Mutations in a minibinder against a Xanthomonas citri LysR regulator

The target was a LysR family transcriptional regulator from Xanthomonas citri.

Target sequence: MQPSPEPNLRHLYALVVVHQAGSVSAAAPRVNLSQPALTQAVARLEQQLGVRLFDRHPGGMSATEAAGLLVPRIERVLAHLGRGVG

Starting binder: MRRREERERRRRGRRRRRRILLLALSRLLSILLKFLYDMIEESEDGEDKEEIERILRFIIEEFEEVLREFMR

Modelled complex:
Amino acid sequence: MQPSPEPNLRHLYALVVVHQAGSVSAAAPRVNLSQPALTQAVARLEQQLGVRLFDRHPGGMSATEAAGLLVPRIERVLAHLGRGVG
Amino acid sequence: MRRREERERRRRGRRRRRRILLLALSRLLSILLKFLYDMIEESEDGEDKEEIERILRFIIEEFEEVLREFMR
């Protein structure tokens, strides 16, 4: 059994940007990914974490309890690596 | 009787959600530690060693803080 490709920093950063932007369509250009690629990256992370991070609704998406817990920690770690969102 | 069963159902639901979130935290920690390990492998002379240690300590502290909130 071959494991799925490991997420990389770009995928973690993409997750932070989706959380900030509130939608894949708004986040995709900021991380230089197509909308399908970004959707797939988020879905892969959700599978690896075993939890849904976003709920879809008309007009965008909202963060789940899990995203509210996990994403700020990811953002802080990335900021310490010098790869923050700003 | 129904009220007791409803309370028990809510307690069981909270425990399952907490377990799911704890597993997600553990998996996130594993992903971040894997990345730090890769950084160490790329840094042959250890010139990023103090930065990596600082990041590791930061991750551990964040994880402990979240875990403490879950155990309340």
């Amino acid at each position: 059994m071959q494991p799925s490709p490991e997420p990389n920093l770009r995928h973690l950063y993409a997750l932070v940007v989706v959380h900030q932007a509130g939608s894949v369509s708004a986040a995709a250009p900021r991380v230089n990914l197509s909308q399908p690629a970004l959707t797939q990256a988020v879905a892969r992370l959700e599978q690896q974490l075993g939890v849904r991070l976003f709920d879809r609704h008309p007009g965008g998406m909202s963060a789940t309890e899990a995203a509210g817990l996990l994403v700020p920690r990811i953002e802080r770690v990335l900021a310490h690596l010098g790869r923050g969102v700003g | 009787m129904r009220r007791r069963e409803e309370r028990e159902r809510r307690r069981r639901g909270r425990r399952r959600r907490r377990r799911i979130l704890l597993l997600a935290l553990s998996r996130l920690l594993s992903i971040l530690l894997k990345f730090l390990y890769d950084m160490i492998e790329e840094s042959e002379d250890g010139e990023d060693k103090e930065e990596i240690e600082r990041i590791l300590r930061f991750i551990i502290e964040e994880f402990e803080e979240v875990l403490r909130e879950f155990m309340r």

All structures and outcomes were computed predictions, not laboratory measurements.

The first round combined L25F, R27S, L28R and F35A in binder helix 1. The leucines had touched target L69, L70 and I74, the arginine target L49, and the phenylalanine target L9 and L81. The variant ranked far worse than the start and could not be placed reliably. Burying a charge at position 28 was one plausible cause.

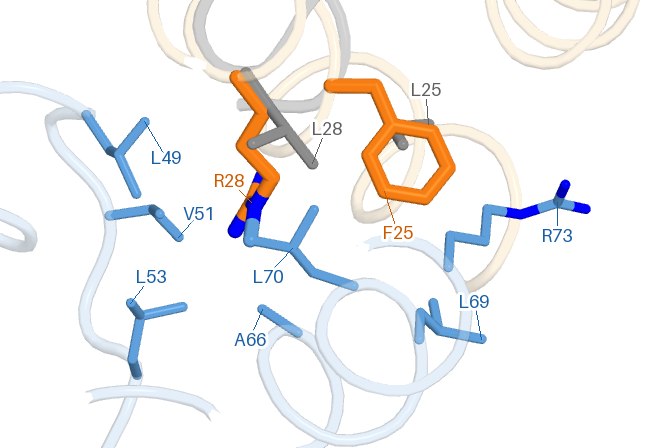
L25F and L28R (old side chains gray, new orange) beside target L49, L69 and L70 (blue). Here and below, any dashes link polar atoms that lie close in one sampled model; the text goes by what most predictions agree on, which may be fewer bonds.

Next, the starting design received F35V and I55S, replacing two residues that lay against target L81. It ranked better and became the running best. V35 still met target L9, S55 only grazed the target, and binder I31 gained target L12. Smaller side chains may have let helix 1 settle closer.

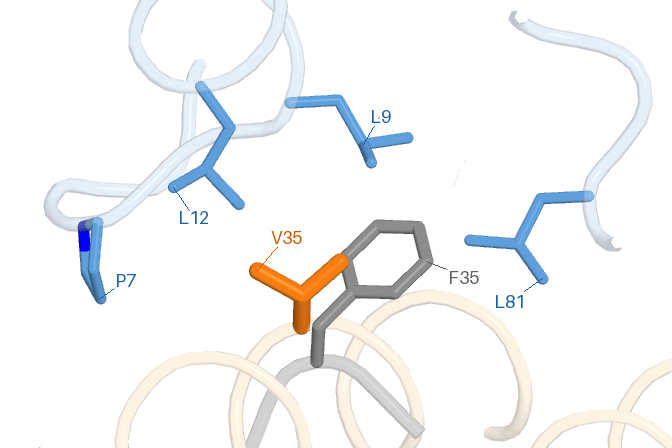
F35V beside target L9, L12 and L81.

Round three tried R17K, R27L, I31L and I59V. R17 had formed a salt bridge with target E65, and R27 a hydrogen bond to the target L49 backbone; the isoleucines had touched target P7, L12, L49 and V77. The design ranked far worse, with no dependable pose. Leucine's inability to make that hydrogen bond may have contributed.

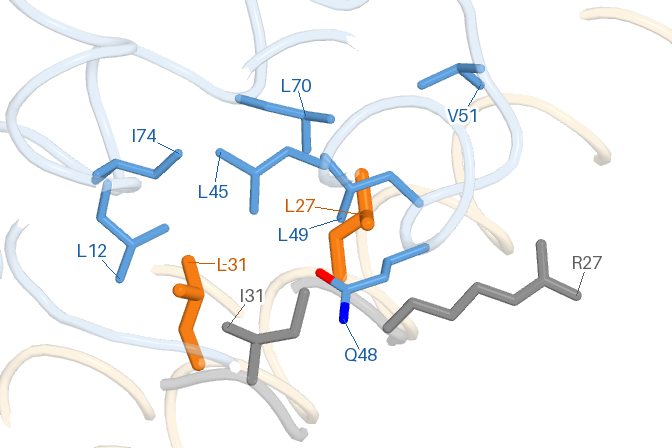
I31L and R27L, overlaid on the earlier pose, near target L12, Q48 and L49.

R17S, L21F, S55P and F58W followed, at positions facing target E65, A66, H80/L81 and R76/H80, respectively. This set also ranked far worse. F21, P55 and W58 all found contacts, but S17 lost the salt bridge, and proline may have distorted helix 2.

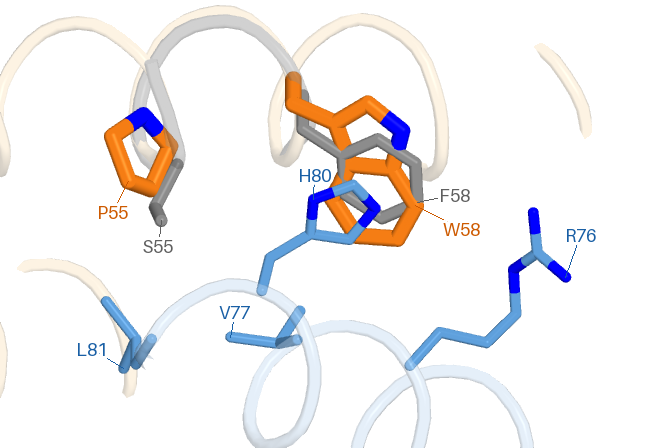
F58W and S55P beside target R76, H80 and L81.

In round five, E51Q altered a residue with no steady partner, and V66L one resting on target R73. The ranking was essentially unchanged, and neither was kept. L66 added target L69 and Q51 brushed target H80 and L81, to no evident benefit.

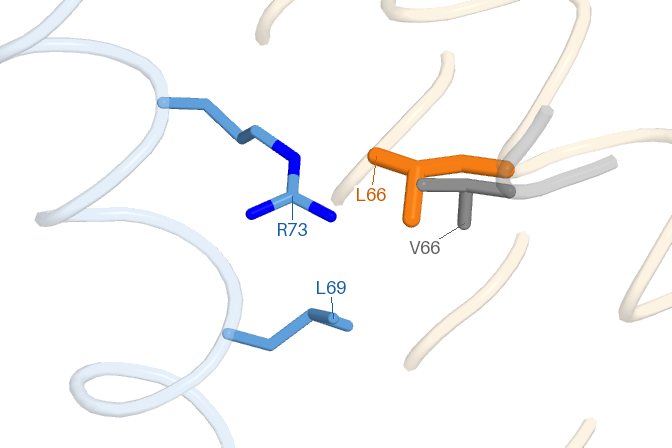
V66L beside target L69 and R73.

Round six introduced L21M, R27T, L32K and E62W. The first three sites had touched target A66, L49 and V77, while E62 had paired with target R73 and R76. The variant ranked far worse and its placement was uncertain, perhaps partly because lysine brought a charge to a hydrophobic contact.

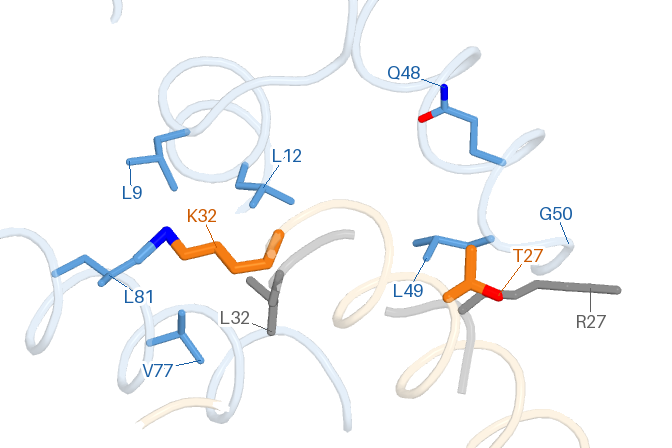
L32K and R27T near target V77 and L49.

Round seven brought E47I, E53R, E62Q and F70I. Of the replaced residues, only E62 had steady contacts, with target R73 and R76. The design ranked far better, and all four mutations entered the running best. Q62 hydrogen-bonded to target R73 and lay against R73, R76 and V77. I70 skimmed target L69, while I47 and R53 had no lasting partners. Binder I31, E65 and E69 gained target N8, R73 and L69, respectively. A neutral amide may have fitted more snugly than a carboxylate, though E62Q was never tested alone.

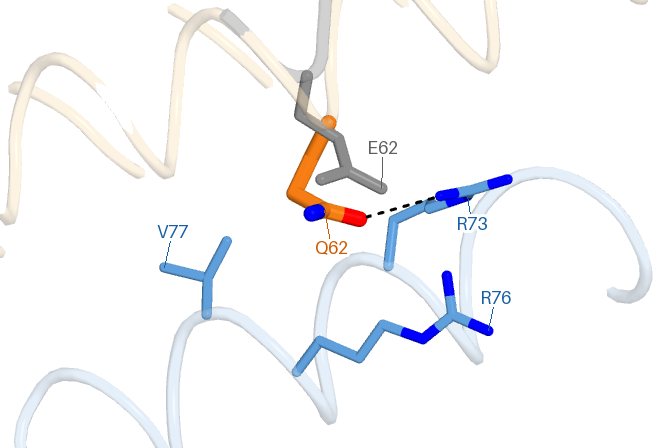
E62Q beside target R73, R76 and V77.

E6T and D48T then changed two binder residues lacking stable target contacts. The design ranked about the same and was not retained. Neither threonine engaged the target.

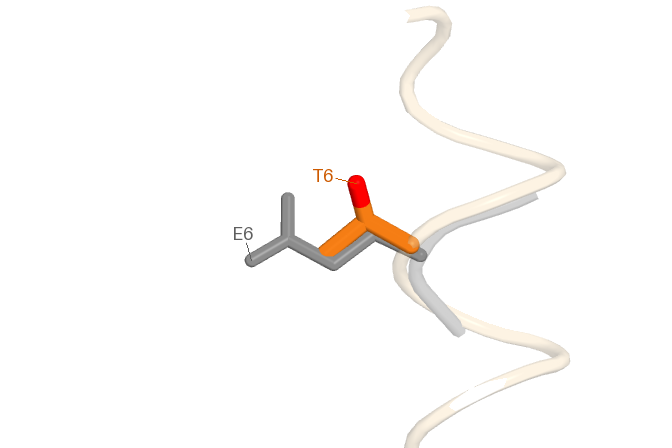
E6T, with no target residue near enough to draw.

Round nine tested R27Y, I31S, Q62V and E69F. R27 had bonded to the target L49 backbone, Q62 and E69 to target R73, and I31 had touched target N8, L12 and Q48. The result ranked far worse. All four replacements still touched the target, but both hydrogen bonds and the salt bridge were gone, a likely cost.

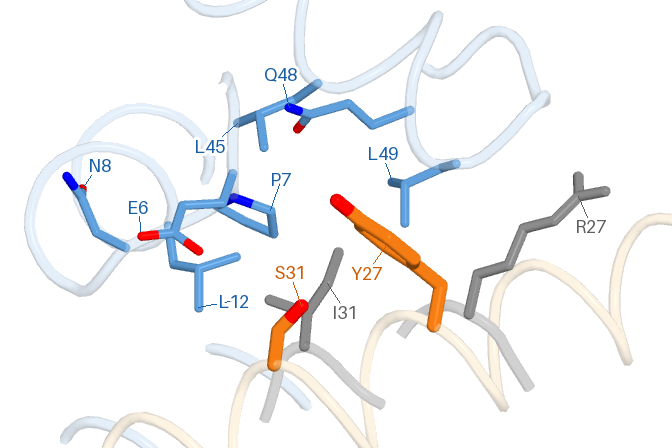
R27Y and I31S near target P7, Q48 and L49.

The tenth round made I20L, L36W, F58Y and I70Y. I20 had met target V51 and F58 target R76, V77 and H80; the other two had only marginal contacts. It ranked far worse than the running best. Y58 kept the same partners, but L20 loosened and binder R17 lost its salt bridge, suggesting that helix 1 had shifted.

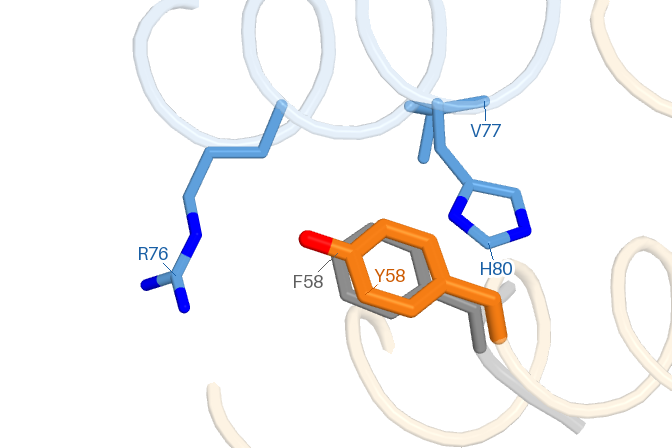
F58Y beside target R76, V77 and H80.

Round eleven combined F58L, at that same patch, with E65K, V66S and E69Y, whose original residues had all contacted target R73. The variant ranked worse. L58 retained its neighbours, and S66 and Y69 made new hydrogen bonds. Losing the E69 salt bridge and placing K65 near the positive target R76 probably outweighed these gains.

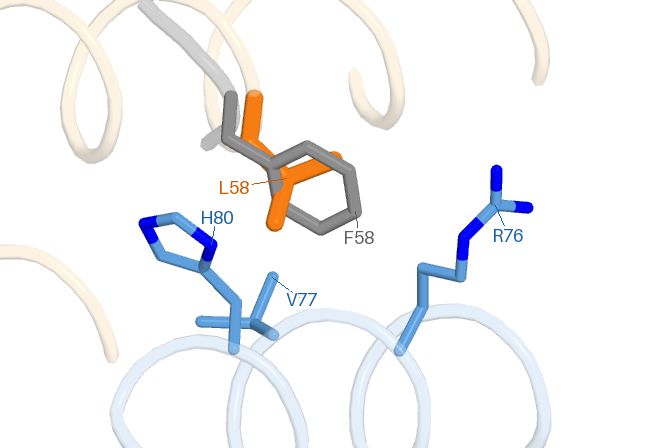
F58L against target R76, V77 and H80.

L28M, I31T, S55E and E65L came next, at sites touching target L70/I74, N8/L12/Q48, H80 and R73, respectively. Together they ranked far worse. Most local contacts survived, and T31 bonded to the target P7 backbone. Binder L21, A24 and E69 each lost an interaction, however, so the harm may have been indirect.

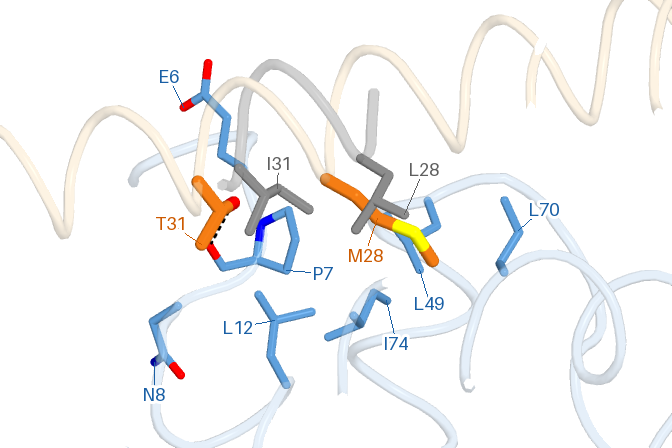
I31T and L28M near target P7, L12, L70 and I74.

Round thirteen applied L32N, R54V, F58L and V66I. L32 and F58 had shared target V77, R54 had grazed target H80, and V66 had met target R73. The design ranked far worse. Although V54 and I66 added packing, binder positions 32, 58 and 59 all lost target V77, which plausibly weakened the hydrophobic centre.

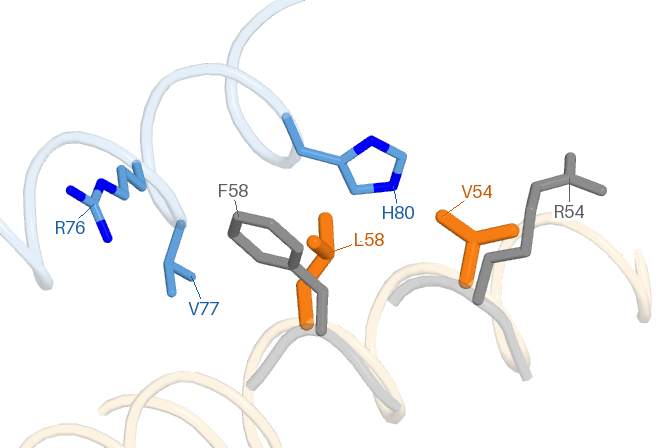
F58L and R54V near target R76, V77 and H80.

Y37A and M39I next replaced a tyrosine without steady target contact and a methionine lying on target L81. The ranking hardly moved, so the running best stood. I39 kept that contact and added target R83, while A37 stayed unengaged, suggesting some tolerance at both sites.

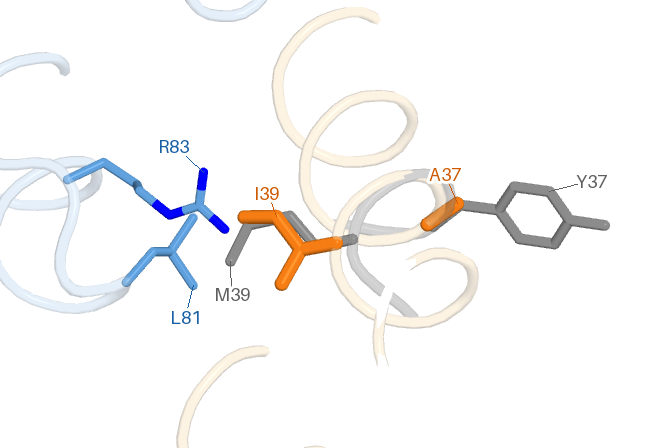
M39I and Y37A, with target L81 and R83.

In round fifteen, the mutations were L21F, L32S, Q62D and E65A. The leucines had touched target A66, L69 and V77, and the other two had shared target R73. This variant ranked far worse. D62 formed salt bridges with target R73 and R76 but lost target V77, which S32 scarcely reached. Charge pairing apparently could not make up for lost packing.

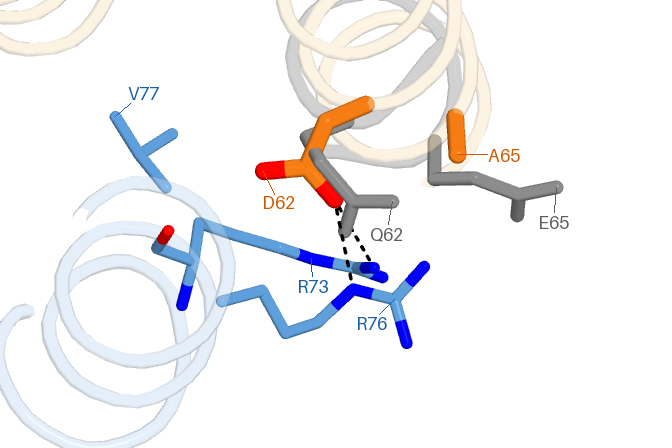
Q62D and E65A beside target R73, R76 and V77.

Round sixteen introduced R17W, L28V, F58E and V66L, opposite target E65, L70/I74, R76/V77/H80 and R73, respectively. It ranked far worse. E58 gained a salt bridge to target R76, but W17 could not keep the one to target E65, and V28 lost target L70. Either loss, or that of the ring at 58, could have mattered.

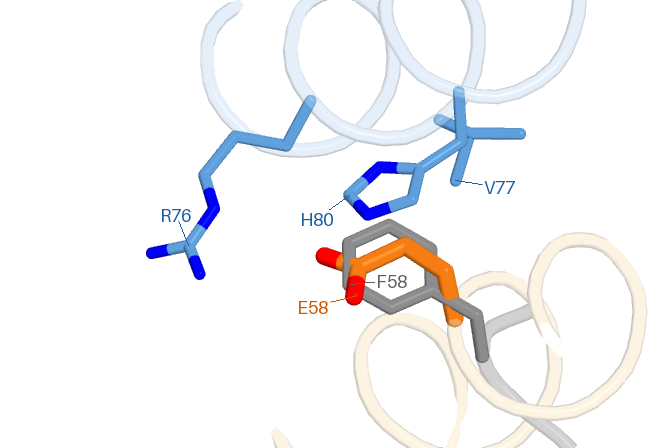
F58E beside target R76, V77 and H80.

R17H, A24D, I59Y and Q62F were then tried together. R17 had paired with target E65, A24 had nestled against target L49 and V51, and I59 and Q62 had shared target V77. The design ranked far worse, and no reliable complex emerged. A buried aspartate or crowding by the aromatic rings might explain this.

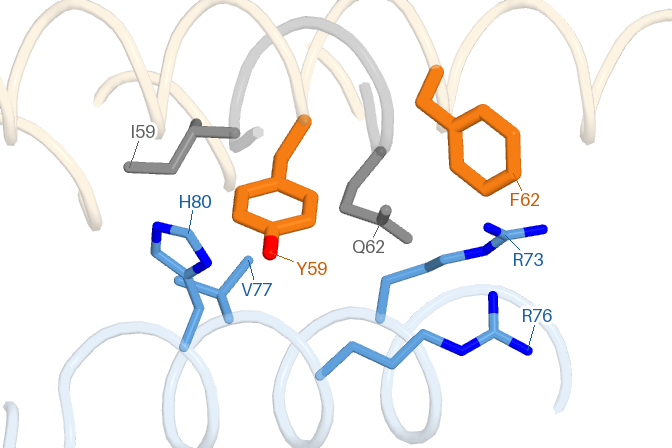
Q62F and I59Y, overlaid on the earlier pose, near target R73, R76 and V77.

Round eighteen combined L36M, M39L, E51S and F58W. L36 and M39 had faced target L81, E51 had no regular partner, and F58 had covered target R76, V77 and H80. The variant ranked far worse. M36 met target L81 and S51 bonded to the target G84 backbone, but W58 lost target R76, and binder Q62 and E69 lost their polar links to target R73. The larger ring may have displaced helix 2.

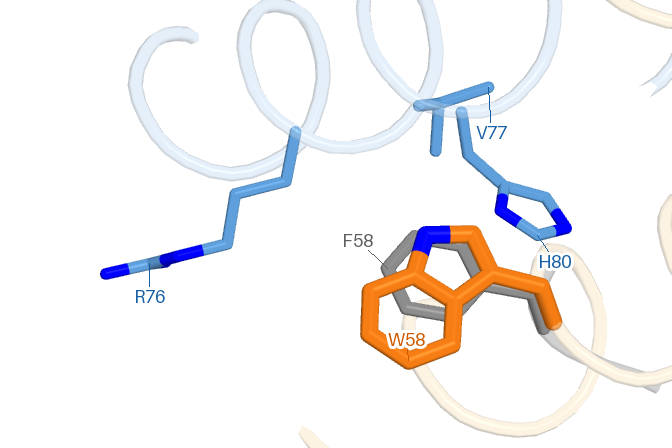
F58W beside target R76, V77 and H80.

The best design overall came from round seven. It carried F35V, E47I, E53R, I55S, E62Q and F70I, had a confidently predicted interface, and ranked far better than the start.

Final binder: MRRREERERRRRGRRRRRRILLLALSRLLSILLKVLYDMIEESEDGIDKEEIRRSLRFIIEQFEEVLREIMR

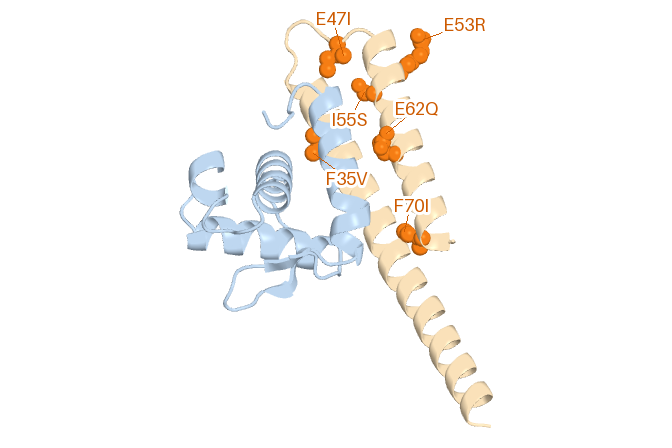
The final complex, with the target pale blue, the binder pale orange and mutated side chains as orange spheres.

The predictions favored a hydrophobic face on binder helix 1: L21, A24, L28, I31 and L32, covering target L12, L49, V51, L69, L70, I74 and V77. Arginines at 17 and 27 supplied links to target E65 and the target L49 backbone. On helix 2, they favored F58 and I59 over target V77, neutral Q62 and acidic E69 beside target R73, and a small residue at 55 together with valine at 35 on helix 1. Because mutations always came in groups, these individual preferences remained inferences. The changes to avoid appeared to be polar or charged residues at binder positions 24, 28, 31 and 32, larger rings at 58, aromatic residues at 62, and replacement of either interface arginine.